# A nanobody against the Hpt domain-containing protein of Celeribacter sp.

## The helical face under the binder

The binder covers a helical face of the target that mixes two characters. Greasy side chains, among them two phenylalanines, form a central patch, and acidic residues surround much of it. A histidine, a glycine and an alanine lie along one side. The target is an Hpt domain-containing protein from Celeribacter sp., and the binder is a nanobody, a single antibody domain that makes contact through three loops (CDR1, CDR2 and CDR3) and parts of its framework. The structures and binding effects described here were all computed, not measured.

Target sequence: MINISSLKTLENEIGYEDFMEVATLFLSEMDEALEKLPQIKDAPAMGDTLHFLKGASLNLGLTEFSELCISGEHHAKLGQIDAIDSAKIAEVYTASRHCLTDYLSGIGNTD

Starting nanobody sequence: EVQLVESGGGLVQAGGSLRLSCVASGITSSSGIMAWYRQPPGNERDWVATIVGGRTASADSVKGRFTVSRDNAKNTLYLQMNSLEPEDTATYYCWDMRDRIWGQGTLVTVSS

Backbone model:
Amino acid sequence: MINISSLKTLENEIGYEDFMEVATLFLSEMDEALEKLPQIKDAPAMGDTLHFLKGASLNLGLTEFSELCISGEHHAKLGQIDAIDSAKIAEVYTASRHCLTDYLSGIGNTD
Amino acid sequence: EVQLVESGGGLVQAGGSLRLSCVASGITSSSGIMAWYRQPPGNERDWVATIVGGRTASADSVKGRFTVSRDNAKNTLYLQMNSLEPEDTATYYCWDMRDRIWGQGTLVTVSS
Repeated sequence: MINISSLKTLENEIGYEDFMEVATLFLSEMDEALEKLPQIKDAPAMGDTLHFLKGASLNLGLTEFSELCISGEHHAKLGQIDAIDSAKIAEVYTASRHCLTDYLSGIGNTD
Repeated sequence: EVQLVESGGGLVQAGGSLRLSCVASGITSSSGIMAWYRQPPGNERDWVATIVGGRTASADSVKGRFTVSRDNAKNTLYLQMNSLEPEDTATYYCWDMRDRIWGQGTLVTVSS
């Protein structure tokens, strides 16, 4: 569900305390995008949103979720918005998000 | 070929300001996930600031002094550096975090 190697690479590049701030930055932006996703009816707008979610998720090691974003982006580019399962994407995001926040709590003091 | 090109570096006295630019050439639509890093002489690269969508974060050492921003119409990432100190002397790199592309760097030298 999450790629720990990707997270450690980001942590090493930034430093632990700053890494926690950056991870929160990513999650906040992704949360906003996920809130809007079910309401997007324009294929180009859907593609842009999934493109962002793909990039953000790869930085956080959310490999399973990123695969759904890649597939959804492909469908959006073909105008196939009905083929994009927004509910499934949100479900996997929620699970991935919990897994990530649990991991982050275990490696440091997030109080 | 896609490239990131930094500019705006130079020599400045302590307390001064510079604005760095990073322009994407060869056309890559930015995903809104970019960062600035710096490499002081003889040292490893250090993270400076990150922008994700409309939100930003920066290293404690530069917080309040450096501001990252982006102009999507110009496909350009900016770093506004104020209250510069000799410790800020480094080669500054922009980094596209999604595509993992580094710029060539621009040198900033801050004299006391």

Residues are numbered sequentially along each chain, not by an antibody scheme.

In the starting design, binder I33 (CDR1) and V52 (CDR2) sat against target F26 and F52. Binder R55 (CDR2) formed salt bridges with target E29 and E32, and framework K63 paired with target E21. Framework W47 covered target I14, D18 and V22, while Y37 lay against target E13. In CDR3, M97 packed against target F26 and N59, and R98 reached target H51 and G55. Framework D60 sat near target E17 and D18, a meeting of like charges.

## CDR1 and CDR2 over the phenylalanine patch

The first design carried one CDR1 mutation, G32R. It was predicted to diminish binding by a large margin, so the starting design remained the working design. G32 had no steady contact with the target, and with arginine there the model no longer settled on a trustworthy placement. The contacts give no clear reason for so large an effect.

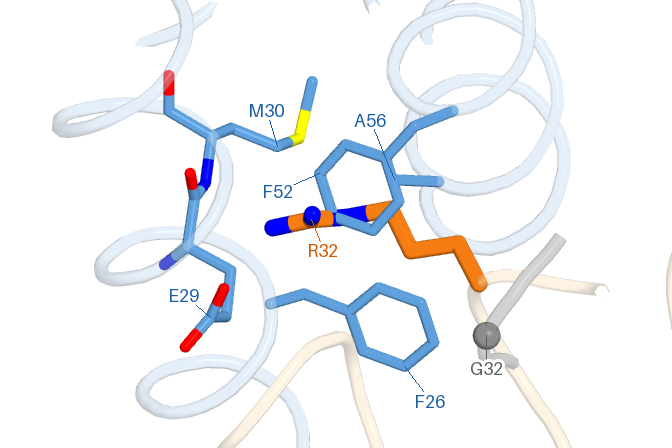
The binder mutation G32R laid onto the earlier design's pose, old side chain gray and new one orange, near target F26, E29, M30, F52 and A56 in blue. Here and below, any dashes link polar atoms that lie close in one sampled model; the description keeps to bonds found in a majority of the models.

The next design combined S31T in CDR1 with V52G and R55L in CDR2. Binding was predicted to diminish greatly, and the working design stayed unchanged. S31 had only grazed target H51 and F52, but V52 filled space against L25, F26, E29 and F52, and R55 held its salt bridges to E29 and E32. No reliable pose emerged for the variant. Losing the arginine's positive charge beside two glutamates may have contributed, though the three mutations cannot be separated.

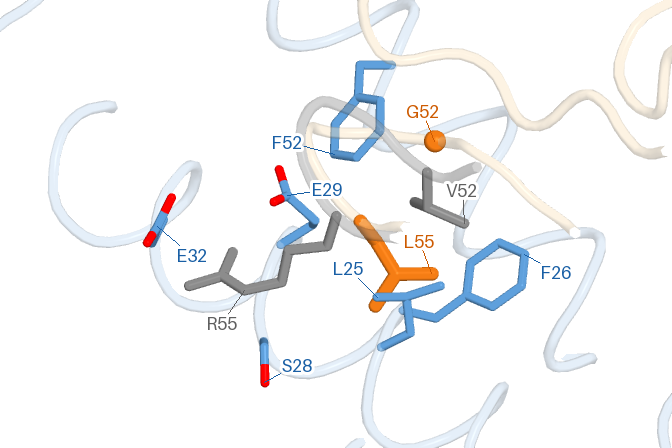
The binder mutations V52G and R55L laid onto the earlier design's pose, near target L25, F26, S28, E29, E32 and F52.

G53N and T56I in CDR2 were then paired with R100S in CDR3. This design, too, was predicted to diminish binding strongly, and none of its mutations was kept. All three original residues touched the target only lightly: G53 at E29 and F52, T56 at L25, and R100 at N59. The new complex could not be placed with confidence, and such slight contacts do not explain the size of the drop.

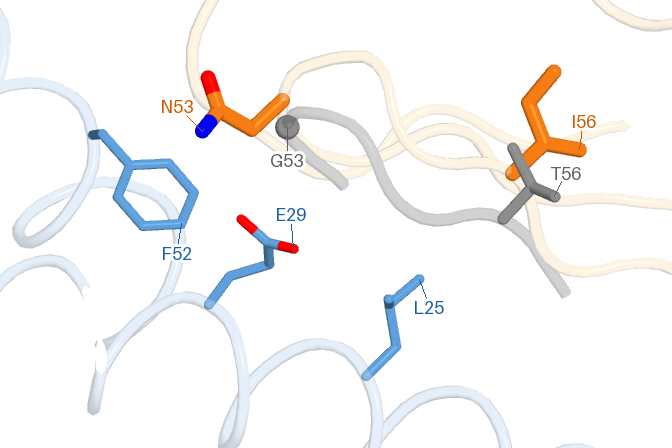
The binder mutations G53N and T56I, near target L25, E29 and F52.

Another design joined I33N in CDR1 to T56S and A57H in CDR2. It was predicted to diminish binding by a wide margin, leaving the working design as it was. I33 had packed against target F26, F52, G55 and A56, while A57 rested on E21 and T56 skimmed L25. The model gave no dependable position for the replacements. Polar asparagine probably suits the greasy phenylalanine patch poorly, but its share of the loss was not isolated.

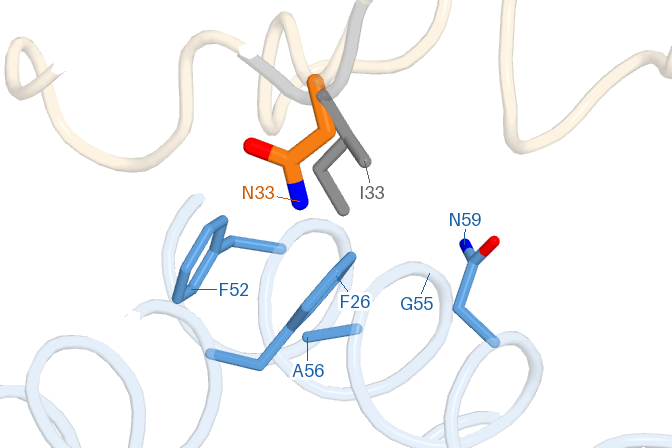
The binder mutation I33N laid onto the earlier design's pose, near target F26, F52, G55, A56 and N59.

G54E, A57K and A59Y, all in CDR2, came together in the following design. Binding was again predicted to diminish greatly, and the mutations were dropped. G54 had lightly met target E29, A57 had packed on E21, and A59 had brushed D18. The new interface was left unresolved. One plausible reason is that E54 put a negative charge near E29, although A57K and A59Y changed at the same time.

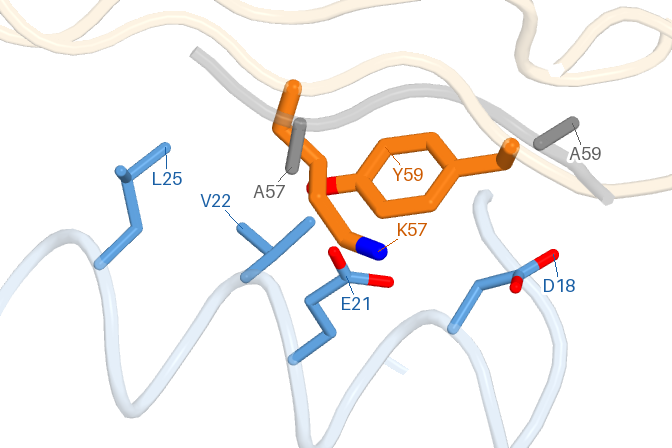
The binder mutations A57K and A59Y laid onto the earlier design's pose, near target D18, E21, V22 and L25.

## CDR3 beside H51 and G55

A single CDR3 mutation, R98T, was tested next. It was predicted to boost binding by a large margin and became part of the working design. R98 had hydrogen-bonded to target H51 and packed on H51 and G55; T98 kept only the packing on G55. The gain therefore came despite a lost hydrogen bond. A smaller, uncharged side chain may simply suit this spot better than arginine.

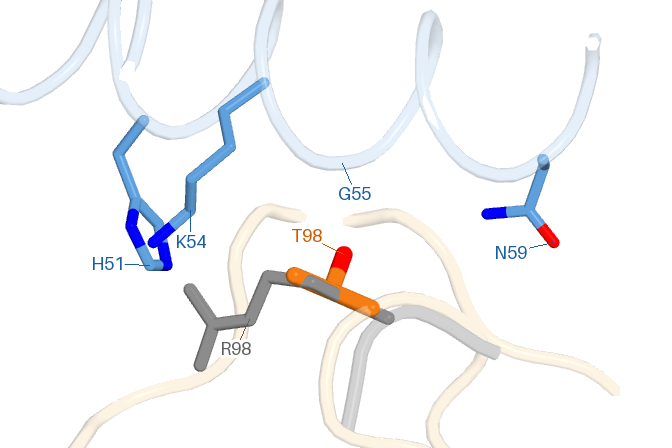
The binder mutation R98T, near target H51, K54, G55 and N59.

## CDR2 between the acidic residues and L25

With T98 in place, one design changed R55I and A57V. It was predicted to diminish binding strongly, so both original residues stayed. R55 now had a backbone hydrogen bond to target E29 as well as its salt bridges to E29 and E32, and A57 packed on E21 and L25. No trustworthy pose was found for the variant. Isoleucine cannot replace arginine's charge, which is a likely part of the reason, with A57V's effect unknown.

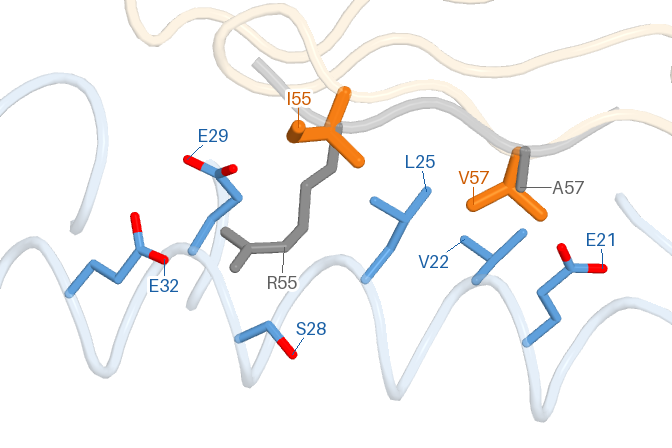
The binder mutations R55I and A57V laid onto the earlier design's pose, near target E21, V22, L25, S28, E29 and E32.

R55M, A57I and S58F were then made together. This design was predicted to diminish binding, plainly but less drastically, and was not carried forward. M55 kept its packing on target L25 but lost the salt bridges to E29 and E32. I57 gained contact with V22 while keeping E21 and L25, and F58 still only grazed D18. The extra greasy contact apparently did not make up for the lost charge pairing, although the mutations were not tested apart.

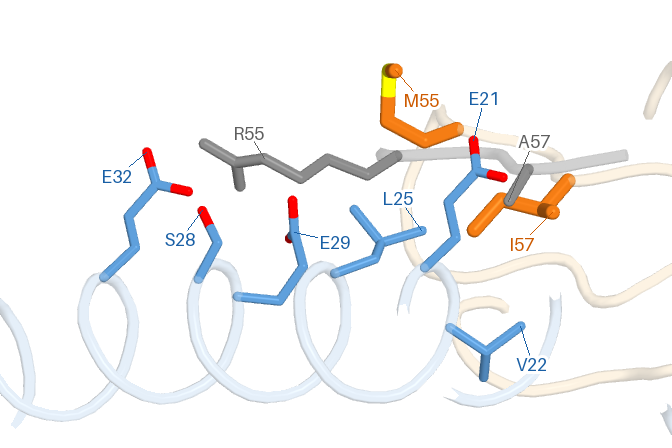
The binder mutations R55M and A57I, near target E21, V22, L25, S28, E29 and E32.

The mutation R55F was made alone. Binding was predicted to diminish by a large margin, and R55 was retained. Arginine had paired with target E29 and E32 and packed on L25, S28 and E29; with phenylalanine, the model reached no firm placement. An aromatic ring brings size but no positive charge, which probably matters beside two glutamates.

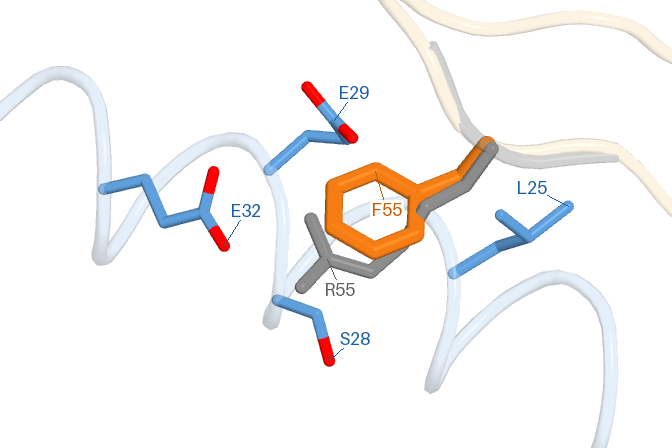
The binder mutation R55F laid onto the earlier design's pose, near target L25, S28, E29 and E32.

R55V, also alone, put a smaller greasy residue at the same position. It too was predicted to diminish binding greatly, and the working design did not change. V55 still packed on target L25, but the salt bridges to E29 and E32 were gone, as was the backbone hydrogen bond from binder G54 to E29. Contact with L25 alone seems a poor substitute for the arginine's charge.

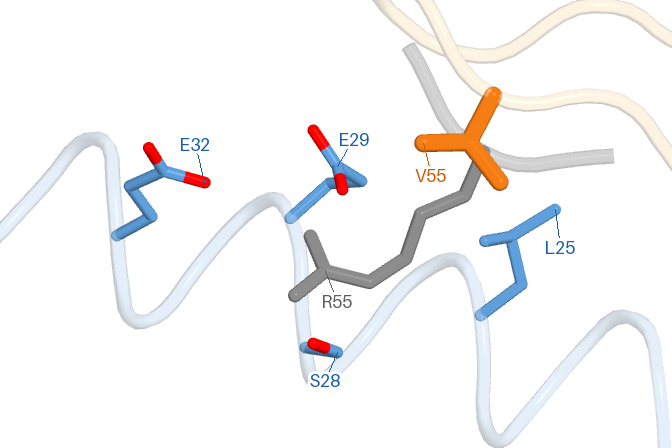
The binder mutation R55V, near target L25, S28, E29 and E32.

V52L and S58G in CDR2 were combined with T98G in CDR3. The design was predicted to diminish binding strongly, and all three mutations were set aside. V52 had packed on target L25, F26, E29 and F52, T98 on G55, and S58 had merely brushed D18 and E21. The variant's contacts could not be read with any confidence. Leucine is still greasy, so polarity at position 52 is not the explanation, and no one mutation can be blamed.

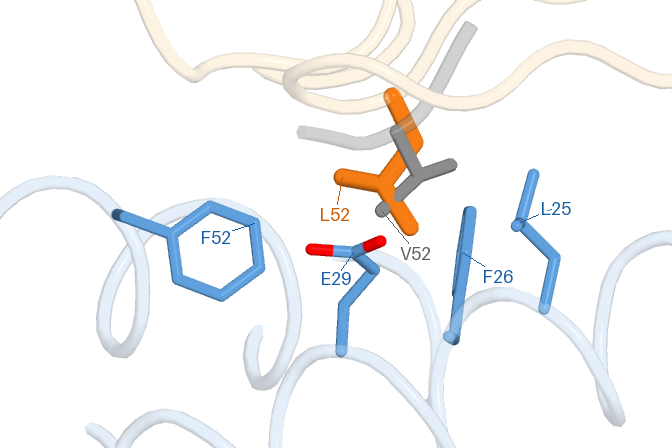
The binder mutation V52L, near target L25, F26, E29 and F52.

## CDR1 beside D48 and H51

Three neighboring CDR1 mutations, S31I, G32R and I33L, were introduced together. They were predicted to boost binding, and all three joined the working design. R32 formed a salt bridge with target D48 and packed on F52, while S30 gained hydrogen bonds to D48. L33 kept the isoleucine's contacts with F26, F52, G55 and A56, and I31 gave up the serine's packing on H51. The new opposite-charge pair is a likely contributor. G32R had fared badly alone, but that was without its two partners and with R98 still present, so its effect appears to depend on context.

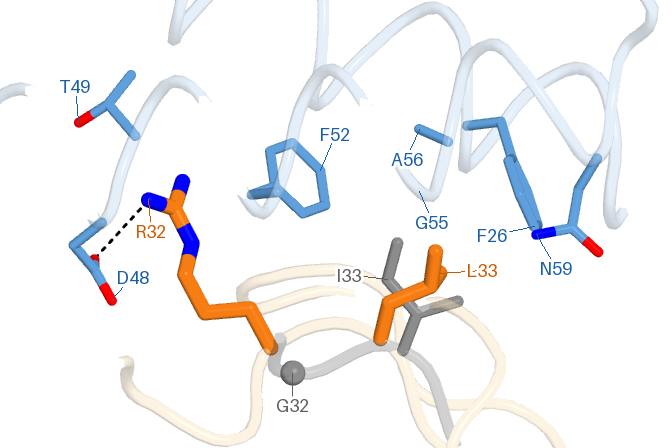
The binder mutations G32R and I33L, near target F26, D48, T49, F52, G55, A56 and N59.

T28I in CDR1 and T50V in CDR2 followed as a pair. The design was predicted to boost binding, and both mutations were carried forward. Neither T28 nor I28 met the target steadily, and position 50 merely traded a light touch on F26 for one on V22. R55 also lost its packing on S28, and A57 its packing on E21. These contacts do not explain the gain.

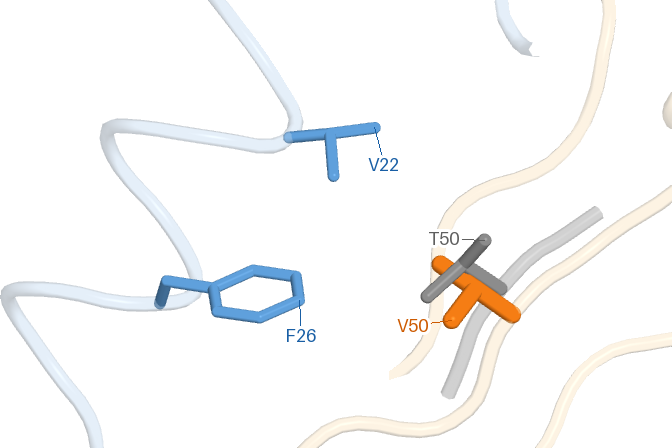
The binder mutation T50V, near target V22 and F26.

## CDR2 glycines, CDR3 and position 33

G53L was tested alone in CDR2. It was predicted to diminish binding, and G53 was kept. Leucine turned a light touch into real packing on target E29 and F52, but S30 lost its hydrogen bonds to D48, and L33 no longer packed on F52. The larger side chain may have cost more contact elsewhere than it added.

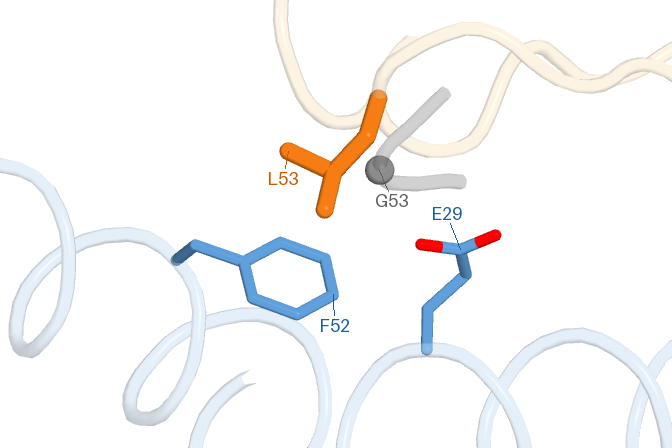
The binder mutation G53L, near target E29 and F52.

T56W in CDR2 was joined with T98S in CDR3. Binding was predicted to stay about the same, and the working design kept both threonines. W56 touched target L25 as lightly as T56 had. S98 held its packing on H51 but lost that on G55. Serine and threonine are both small and polar, which may be why the change at 98 was tolerated.

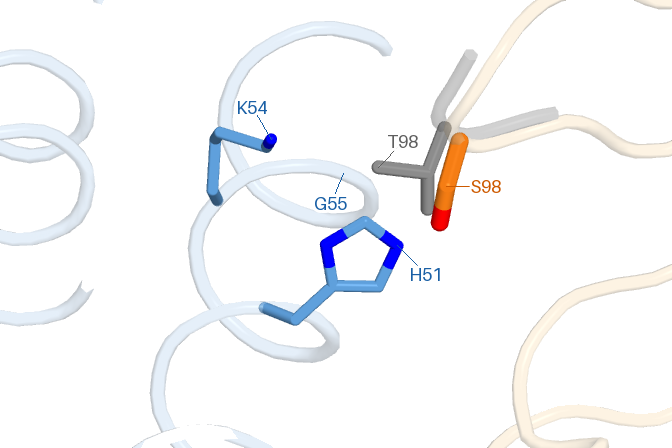
The binder mutation T98S, near target H51, K54 and G55.

The next design combined L33I in CDR1, A59P in CDR2 and D99I in CDR3. It was predicted to diminish binding, and none of the three was adopted. I33 packed on the same target residues as L33: F26, F52, G55 and A56. P59 still only grazed D18, while I99 lost the light contacts that D99 had made with H51 and K54. S30 also lost its hydrogen bonds to D48. Losing a negative charge near K54 may have played a part, but the mutations were not separated.

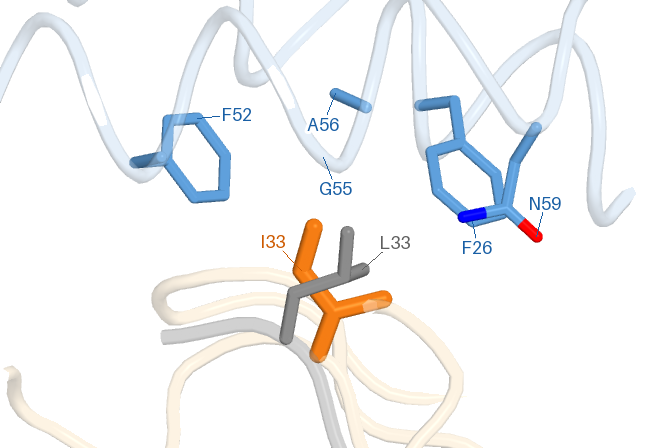
The binder mutation L33I, made alongside A59P and D99I, near target F26, F52, G55, A56 and N59.

L33I also appeared with G54P in CDR2 and D99K in CDR3. This design was predicted to diminish binding by a large margin, so L33, G54 and D99 all remained. I33 again matched leucine's contacts. P54 packed on target E29 but lost the backbone hydrogen bond that G54 had made to it, K99 had no steady contact, and the R32 salt bridge to D48 disappeared. Proline's restricted backbone is a possible cause, though not an isolated one.

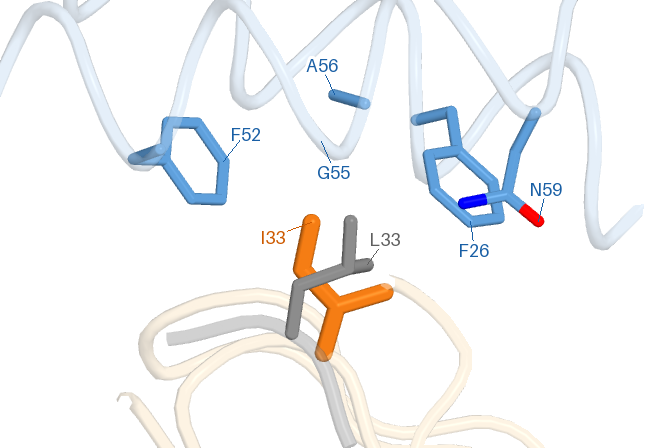
The binder mutation L33I, made alongside G54P and D99K, near target F26, F52, G55, A56 and N59.

## The resulting interface

The best design overall was the one completed by T28I and T50V. It differs from the start by T28I, S31I, G32R, I33L, T50V and R98T, and was predicted to boost binding by a large margin over it.

Final nanobody sequence: EVQLVESGGGLVQAGGSLRLSCVASGIISSIRLMAWYRQPPGNERDWVAVIVGGRTASADSVKGRFTVSRDNAKNTLYLQMNSLEPEDTATYYCWDMTDRIWGQGTLVTVSS

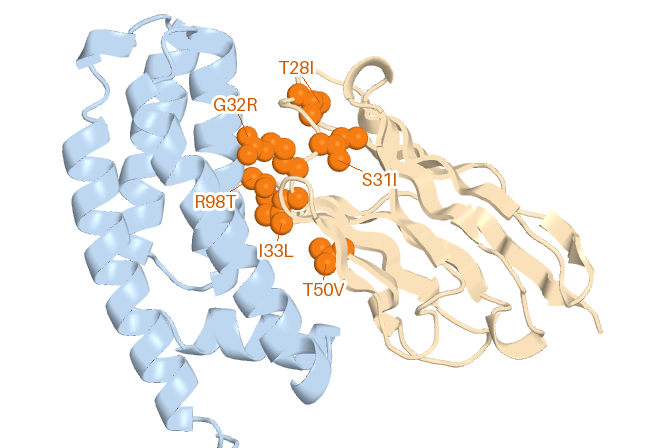
The whole final complex, with the target in pale blue, the binder in pale orange and the side chains that differ from the start as orange spheres.

## What this target wants from a binder

The predictions favor a greasy center with well-placed charges around it. Against target F26 and F52, binder position 33 calls for a greasy side chain. Leucine is favored over isoleucine only tentatively, since the two made the same contacts and were never compared alone. V52 is best left in place, as both designs that changed it lost predicted binding, though always with other mutations.

The clearest lesson is at position 55, where arginine faces target E29 and E32. Phenylalanine and valine each lowered predicted binding on their own, and leucine, isoleucine and methionine did so in combinations. Packing on L25 does not replace that positive charge. In CDR1, arginine at 32 can pair with target D48, but its support comes only from a design that also carried I31 and L33.

Near target H51 and G55, position 98 favors a small polar residue: threonine clearly outdid arginine, and serine looked comparable when paired with T56W. G53 should stay small, since leucine there cost predicted binding by itself. Keeping G54, A57 and D99 is the cautious choice, because every design that altered them fared worse, though never through that mutation alone. Y37, W47, K63 and M97 also contribute contacts in the model, but they were never varied, so their importance remains untested.